Q: The target is a fibronectin type III domain-containing protein from Bacillus subtilis, with this sequence: MTGTTYVLPTAGATHYSVRVSAVNEVGESPKSQPVEFTAPPDAPQNLQYHDLTSKSVKLTWDVVEGAQKYYIYRYSIKIVETTELTWSTTYLQPGKAYNFYVTAVGEGGESKQSNWIYFTAPAEEPQT

The starting design is a 92-residue minibinder: QFYPVKAKIELREAPNPKEVYVAALFKGKPGPVDSAVLEFNGKIVASKPEDFFQTEDGIMVAVFTLPKNSKLKPKNFVFKISEESKKKLKLI

The two are predicted to dock like this:
């Protein structure tokens, strides 16, 4: 007998109730107690940046079904937790490169990462 | 002259699959960093962080990019900063 594991394909943020039984030449055993779980949400889509200046930027992404909150990662380190679909900062350093991705968090845990975004904050703008 | 900093070292996925982020997470007040290095098995492998920032929980982070290598283990890294950076970060 080769292993007793099965990888169940799941839809994001979907609740599952799973039972198993053993089957042999005689028949099927009684079903097991159900195992209840909820899959993590799907990964956020369409992460974009807007309104980029030398010191500021706005990020947006699409809503994720079943998400209770979102995590924003910079260089794969969580920097922000939010319930919004947007995040803005005025603390960019002029000329510096940035990268981000976002995850959705729901009852079933944390999703996979969104698309990455990359930008370099423009050089400091002239003052008038 | 560089001084070791008590830091948690984490290996994190980079968007380039041939690279990895090495993050040093440490306690301290935010402040400018003049210079910092990352050592692996006693040798400097990076001499300038890609980024230096603070998490919402107040943890300072220095991030370095290295070529991906299965021999990289968090326990074999040491994060060090210059004396000037140490004063500016007010490390505990």
């Amino acid at each position: 007998m080769t292993g007793t594991t099965y990888v169940l394909p799941t839809a994001g943020a979907t609740h599952y109730s799973v039972r198993v039984s053993a089957v042999n030449e005689v028949g099927e055993s009684p079903k097991s107690q159900p195992v209840e779980f909820t899959a993590p949400p799907d990964a956020p889509q369409n992460l974009q940046y807007h309104d980029l200046t030398s010191k500021s930027v706005k990020l947006t992404w699409d809503v994720v079904e079943g998400a209770q909150k979102y995590y924003i990662y910079r260089y794969s380190i969580k920097i922000v937790e939010t319930t919004e679909l947007t995040w803005s900062t005025t603390y960019l350093q002029p000329g510096k490169a940035y990268n981000f991705y976002v995850t959705a968090v729901g009852e079933g845990g944390e999703s996979k990462q969104s698309n990455w975004i990359y930008f370099t904050a423009p050089a400091e703008e002239p003052q008038t | 002259q560089f001084y070791p900093v008590k830091a948690k070292i984490e290996l994190r996925e980079a968007p380039n699959p041939k690279e990895v982020y090495v993050a040093a997470l440490f306690k301290g007040k935010p402040g400018p960093v003049d210079s910092a290095v990352l050592e692996f098995n006693g040798k400097i492998v990076a001499s300038k962080p890609e980024d230096f920032f603070q998490t919402e929980d107040g943890i300072m982070v220095a991030v370095f990019t290295l070529p991906k290598n299965s021999k990289l283990k968090p326990k074999n890294f040491v994060f060090k900063i210059s004396e000037e950076s140490k004063k500016k970060l007010k490390l505990i």

How does it sit?

A: Binder strands lie against the target's stretch from R74 to E81, and a binder loop reaches the target's W116 and Y118. Every structure and change in binding described here is computed, and none is measured.

Q: Binder D51, on a strand, forms salt bridges with target R74 and K96 and touches Y75. Is D51→I positive, negative or null for affinity?

A: Null, most likely, so the starting design remains the incumbent. Isoleucine rests against R74 and Y75, while binder E56 loses its backbone hydrogen bond to target I79. Nonpolar contact may offset the lost salt bridges.

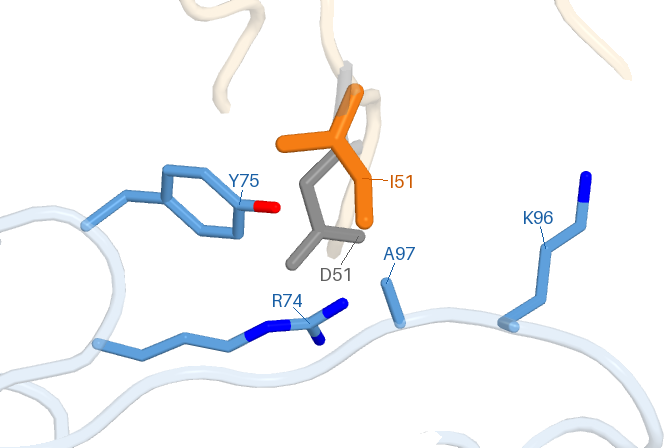
D51→I near target R74, Y75 and K96, with the old side chain gray, the new one orange and target residues blue. In every panel, a dashed line is a polar contact in that particular model; some don't hold up in repeat predictions, and the text doesn't count them.

Q: Binder P32 is in a loop with no lasting target contact. Should I prioritize P32→K?

A: Yes, predicted binding rises, and this becomes the incumbent. Lysine makes no lasting contact either, and binder D51 leaves target Y75. The contacts do not explain the gain.

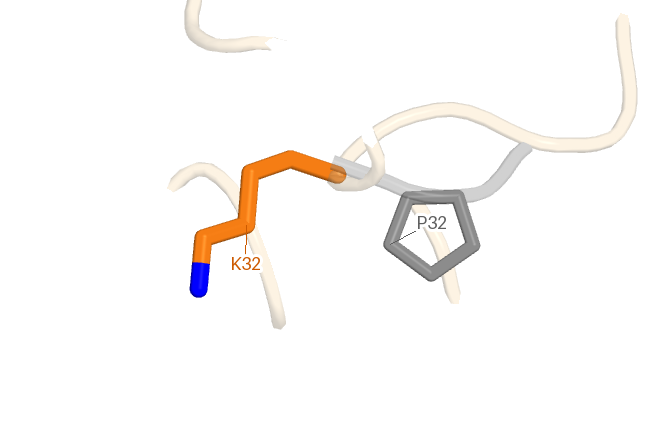
P32→K, with the old binder overlaid on the new pose and no target residue close enough to draw.

Q: Binder Y21, on a strand, lies against target Y75. Would Y21→A lose grip?

A: Yes, its modelled grip loosens. Alanine only grazes Y75, and binder E50 loses that residue. Binder P15 shifts from target W116 to Y75 and N99, while binder E13 meets W116. Removing the ring probably leaves a gap that this rearrangement fills poorly.

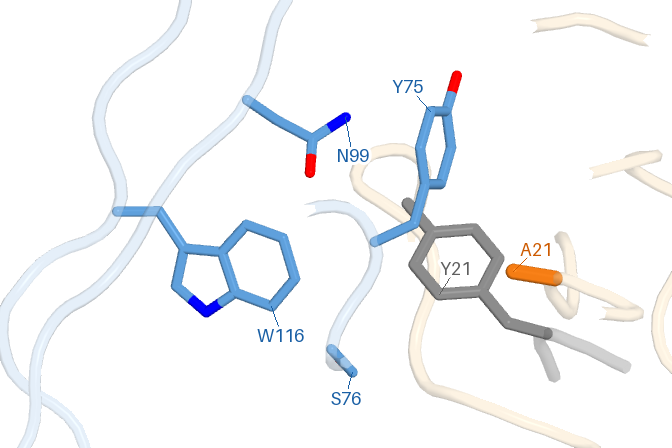
Y21→A beside target Y75, N99 and W116.

Q: Binder loop residue E56 touches target I79 and V80 and hydrogen-bonds to the backbone of E81, close to its negative charge. How does E56→Q rate?

A: Positive, most likely, making it the incumbent. Glutamine keeps the V80 and E81 contacts and forms a backbone-to-backbone hydrogen bond with I79. A neutral amide of similar size presumably relieves the repulsion while still hydrogen-bonding.

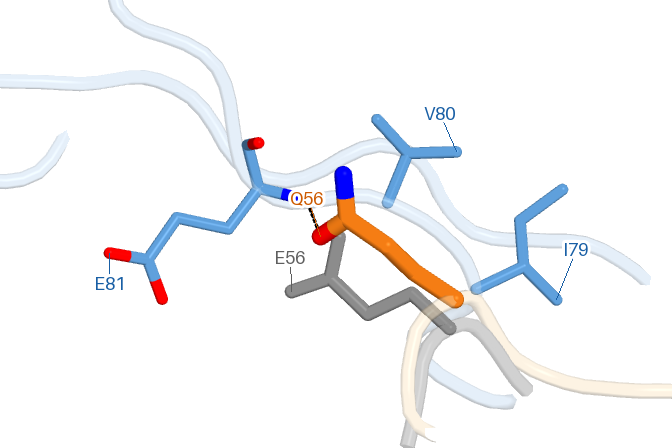
E56→Q beside target I79, V80 and E81.

Q: Binder L25, on a strand, just brushes target I77. Is L25→A worth prioritizing?

A: No, predicted binding falls. Alanine has no lasting target contact, and binder R12 loses its hydrogen bond to the backbone of target S76. Leucine may support the neighboring side chains that do the binding.

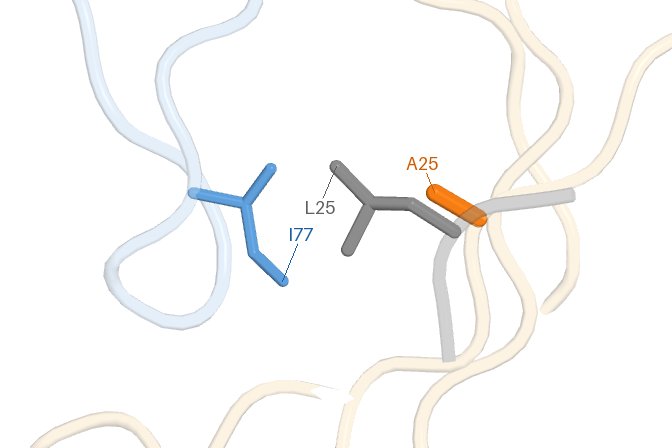
L25→A near target I77.

Q: Would Y21→H, replacing the binder tyrosine against target Y75, weaken the hold?

A: Yes, the hold is expected to weaken. Histidine still meets Y75, but binder E13 loses its backbone hydrogen bond to target S76, and binder P15 leaves target W116. The smaller, more polar ring may support that loop less well.

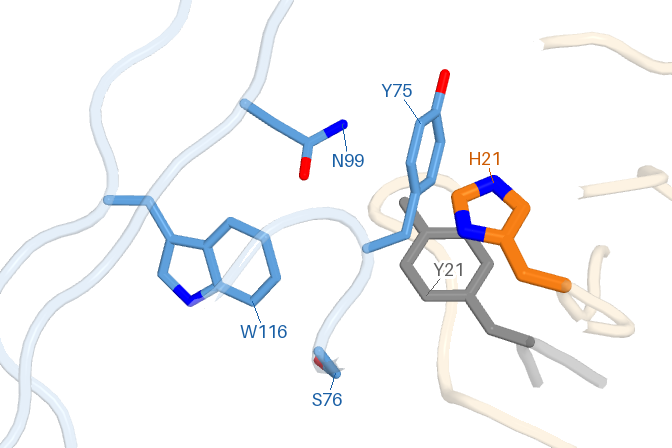
Y21→H among target Y75, S76 and W116.

Q: Binder loop residue E13 bonds to target S76 through the backbone and also hydrogen-bonds to Q113; binder strand residue V61 touches target I77. Rate E13→N with V61→A.

A: Negative, most likely. Asparagine keeps only the S76 bond, and alanine loses I77. Either shortening could be responsible, and this design cannot separate them.

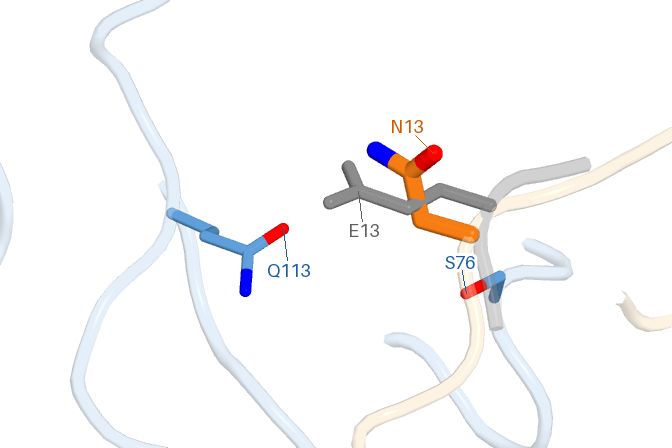
E13→N near target S76 and Q113.

Q: Should I prioritize Y21→L, putting leucine where the binder's tyrosine meets target Y75?

A: No, predicted binding falls sharply. Leucine still touches Y75, but binder E50 no longer does. Hydrophobicity alone seems insufficient; a branched side chain probably fits worse here than a flat ring.

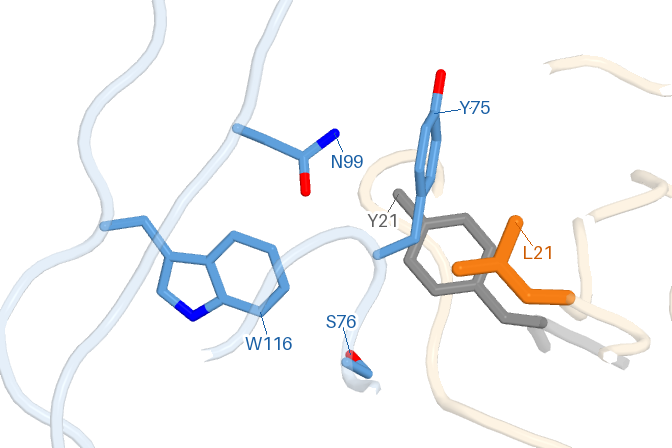
Y21→L beside target Y75 and W116.

Q: Binder R12 touches target S76 and I77 and hydrogen-bonds to the S76 backbone. Binder T55, also on a strand, skims target I77, K78 and I79. Would R12→K with T55→I lose grip?

A: No, the modelled grip stays about the same, and the incumbent stands. Lysine touches S76 and I77 without the hydrogen bond, and isoleucine skims I77 and I79. Binder F53 loses I77 and I79, and binder Q56 loses its backbone bond to I79. Why these losses cost so little is unclear.

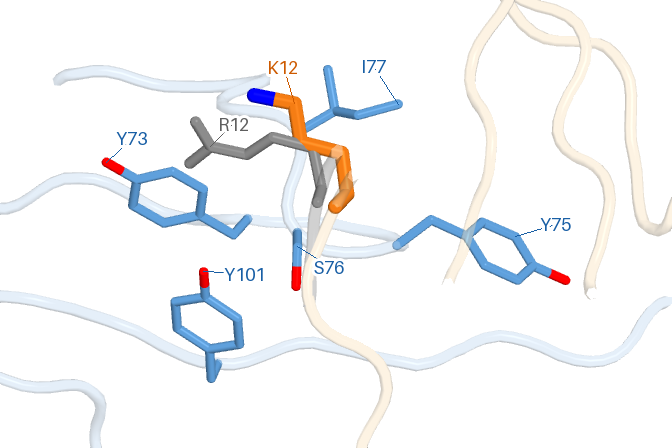
R12→K near target Y75, S76 and I77.

Q: Binder V63, on a strand, rests against target Y75. How does V63→T rate?

A: Negative, most likely. Threonine keeps that contact, and binder Y21 gains one with target W116. Since threonine has nearly valine's shape, the likely cost is a hydroxyl in a nonpolar spot.

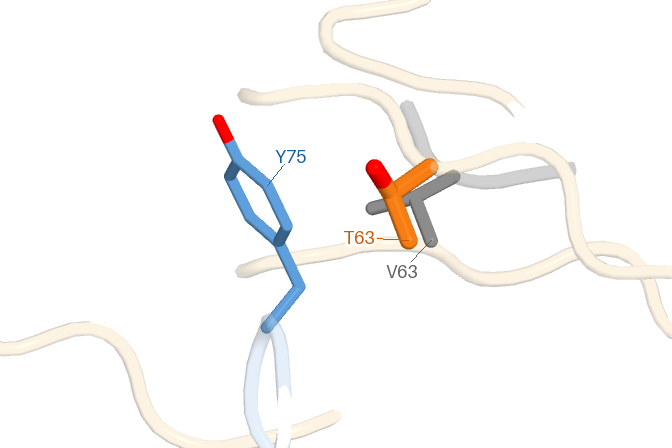
V63→T beside target Y75.

Q: Binder F53, on a strand, spans target R74, Y75, I77 and I79, and binder V61 touches I77. Should I prioritize F53→L with V61→L?

A: No, predicted binding drops steeply. The design has no reliable placement on the target, so its contacts cannot be read. Losing the broad ring or crowding position 61 could each be the cause.

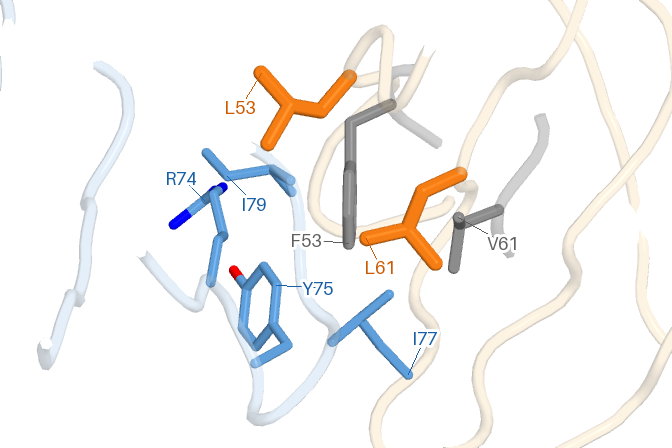
F53→L and V61→L with target R74, Y75, I77 and I79.

Q: Binder strand residue E10 grazes target I77, D51 pairs with R74 and K96, F53 covers R74, Y75, I77 and I79, and V61 meets I77. Would E10→T, D51→S, F53→Y and V61→A together loosen the grip?

A: Yes, greatly, by prediction. Serine touches Y75 but forms no salt bridges. The new tyrosine loses Y75, keeps the other contacts and hydrogen-bonds to the R74 backbone. Threonine and alanine only graze I77, and binder Y21 bonds to target N99. No single substitution can be blamed.

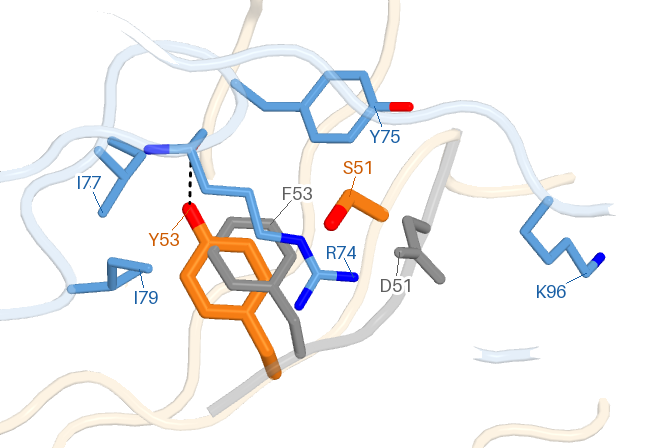
F53→Y and D51→S near target R74, Y75, I77, I79 and K96.

Q: Rate just D51→S and F53→Y, replacing the binder's salt-bridging aspartate and its ring across target R74, Y75, I77 and I79.

A: Strongly negative, most likely, so this pair suffices for a large loss. Serine touches Y75 and hydrogen-bonds to R74. Tyrosine bonds to the R74 backbone and touches R74 and I79, but loses Y75 and I77. Binder Y21 again bonds to target N99. The new hydrogen bonds apparently cannot replace the lost charge pairing and nonpolar contact.

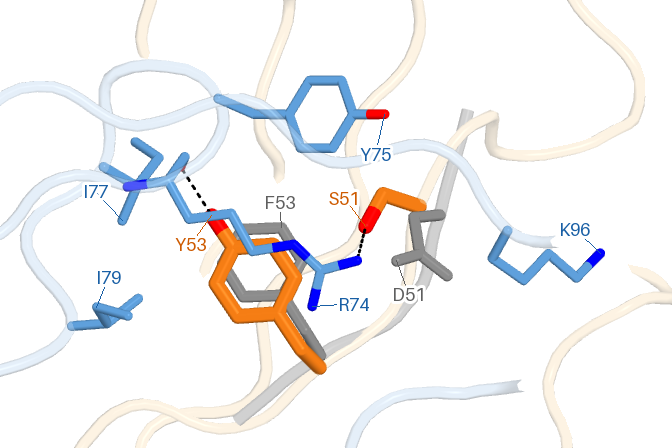
D51→S and F53→Y near target R74, Y75, I77, I79 and K96.

Q: Binder E50, on a strand, lies against target Y75. Does E50→W deserve priority?

A: No, predicted binding falls a long way. Tryptophan finds no lasting target contact, although binder D51 gains a hydrogen bond to Y75. The bulky ring probably cannot fit where glutamate lies, and it removes a negative charge near the target's basic residues.

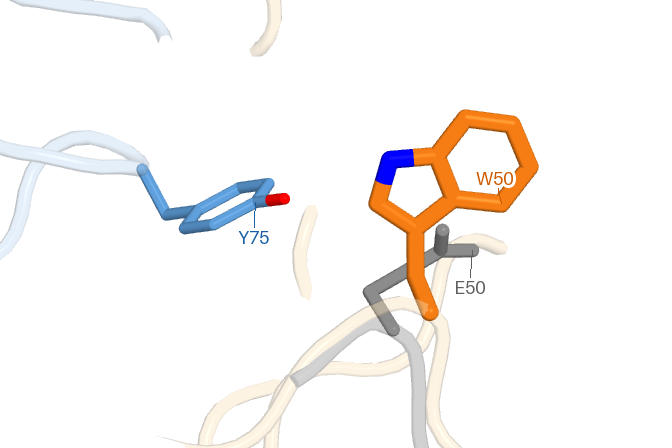
E50→W near target Y75.

Q: Binder Y21 meets target Y75, and binder D51 pairs with R74 and K96. Would Y21→Q with D51→T lose grip?

A: Yes, the expected grip is far weaker, and no dependable binding arrangement emerges. Losing the ring fits the earlier results at position 21, but threonine may contribute too.

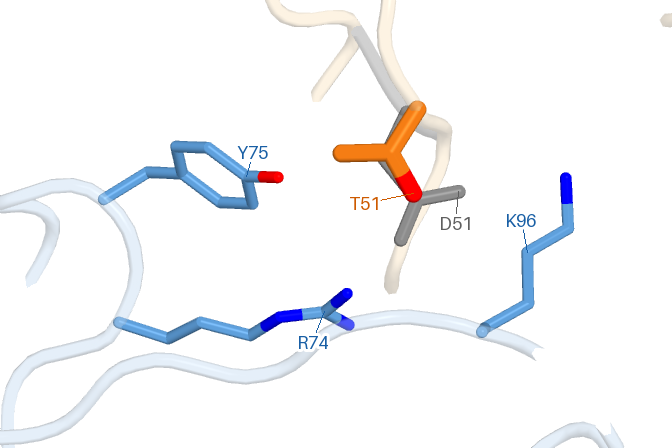
D51→T with target R74, Y75 and K96.

Q: Binder loop residue P15 rests on target W116 and Y118, and binder Y21 on Y75. Rate P15→D with Y21→F.

A: Positive, most likely, and both pass into the new incumbent. Aspartate keeps proline's contacts and adds a hydrogen bond to Y118. Phenylalanine touches both Y75 and W116, and binder D51 now also lies against target R74. The added bond, a better-seated ring or both could explain the gain.

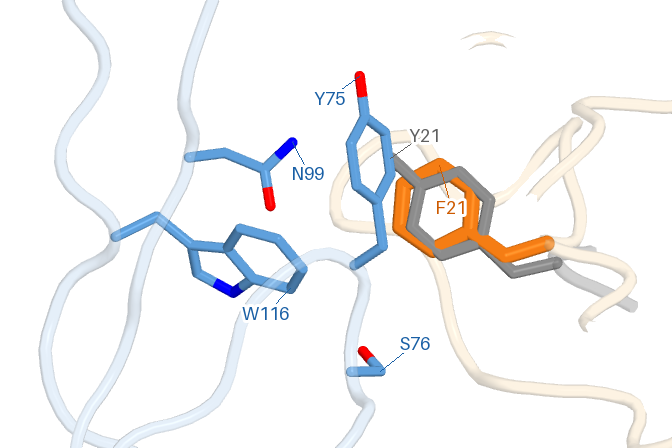
Y21→F among target Y75, N99 and W116.

Q: Binder F52, on a strand, makes only glancing contact with target Q93. Should I prioritize F52→I?

A: There is no particular reason to; predicted binding is about unchanged, and the incumbent stays. Isoleucine has no lasting target contact, suggesting this side chain contributes little to the interface.

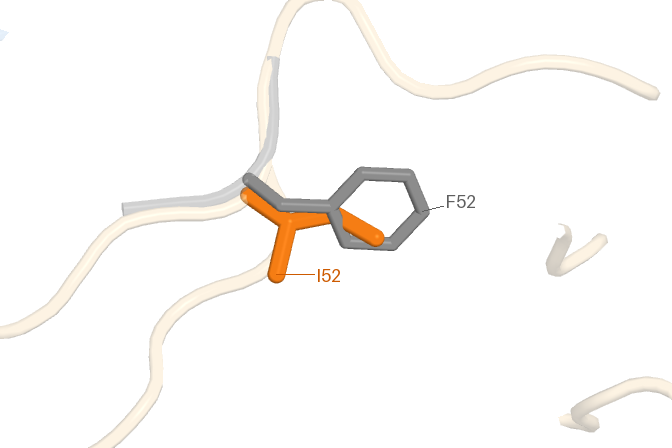
F52→I, with no target residue close enough to draw.

Q: Binder I92, at the chain's end, has no lasting target contact. Would I92→L loosen the hold?

A: No, the modelled hold is much the same, so the incumbent stays. Leucine is likewise out of contact, probably making this a harmless exchange of similar side chains.

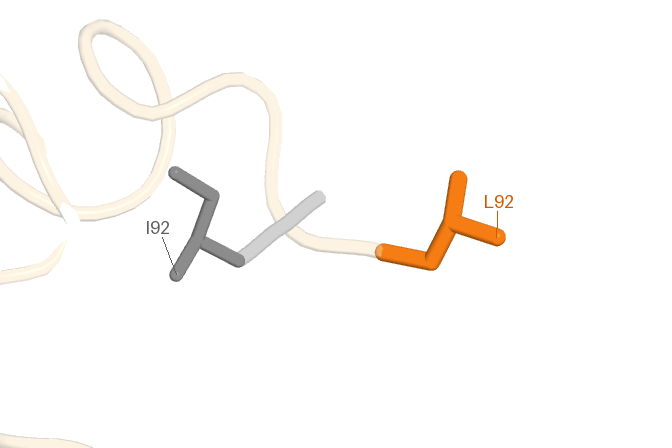
I92→L, with the old binder overlaid on the new pose and no target residue close enough to draw.

Q: Binder E13 bonds to target S76 through the backbone, F52 grazes Q93, V63 touches Y75, and I92 makes no lasting contact. Rate E13→P, F52→I, V63→A and I92→L together.

A: Positive, most likely, giving a new incumbent. Proline keeps the S76 bond, alanine keeps Y75, and positions 52 and 92 are out of contact. Binder E50 gains a hydrogen bond to Y75 and binder T55 settles against I79, while binder F53 loses I77. F52→I and I92→L each make little difference alone, which points toward proline stiffening the loop or alanine making room for Y75, though neither is isolated.

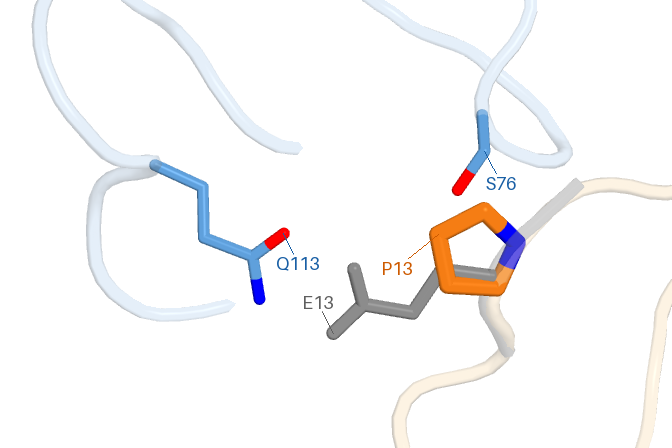
E13→P near target S76 and Q113.

Q: Which design is best overall?

A: That last one, which is predicted to bind far better than the start and has a confidently modelled interface. It carries E13→P, P15→D, Y21→F, P32→K, F52→I, E56→Q, V63→A and I92→L: QFYPVKAKIELRPADNPKEVFVAALFKGKPGKVDSAVLEFNGKIVASKPEDIFQTQDGIMVAAFTLPKNSKLKPKNFVFKISEESKKKLKLL

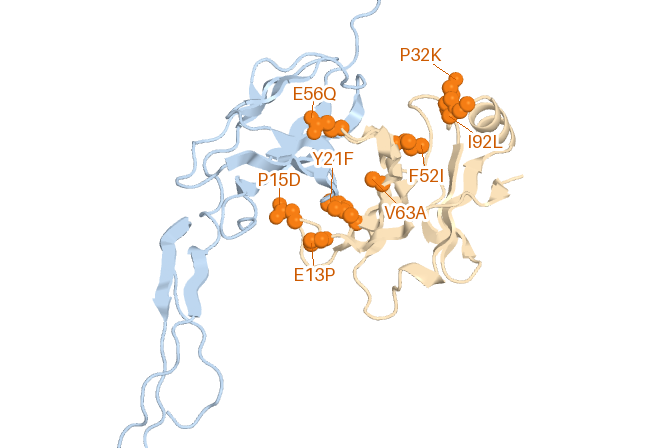
The final complex, with the target pale blue, the binder pale orange and side chains that differ from the start as orange spheres.

Q: What does this target want from a binder?

A: The predictions favor nonpolar cover for target Y75, I77 and I79, with polar contacts around it. That means a six-membered aromatic ring at binder position 21, phenylalanine at 53, valine at 61, a small nonpolar residue at 63 and leucine retained at 25.

At the edges, they favor binder E50 beside target Y75 and neutral Q56 near target E81. Binder D51 pairs with target R74 and K96, although isoleucine does about as well in the starting design. The best design also bonds to target S76 through binder R12 and P13, and to target Y118 through D15, though P13 and D15 appear only alongside other substitutions.

They disfavor alanine, histidine or leucine at binder position 21, tryptophan at 50 and threonine at 63, as well as the pairs F53→L with V61→L, D51→S with F53→Y, Y21→Q with D51→T, and E13→N with V61→A.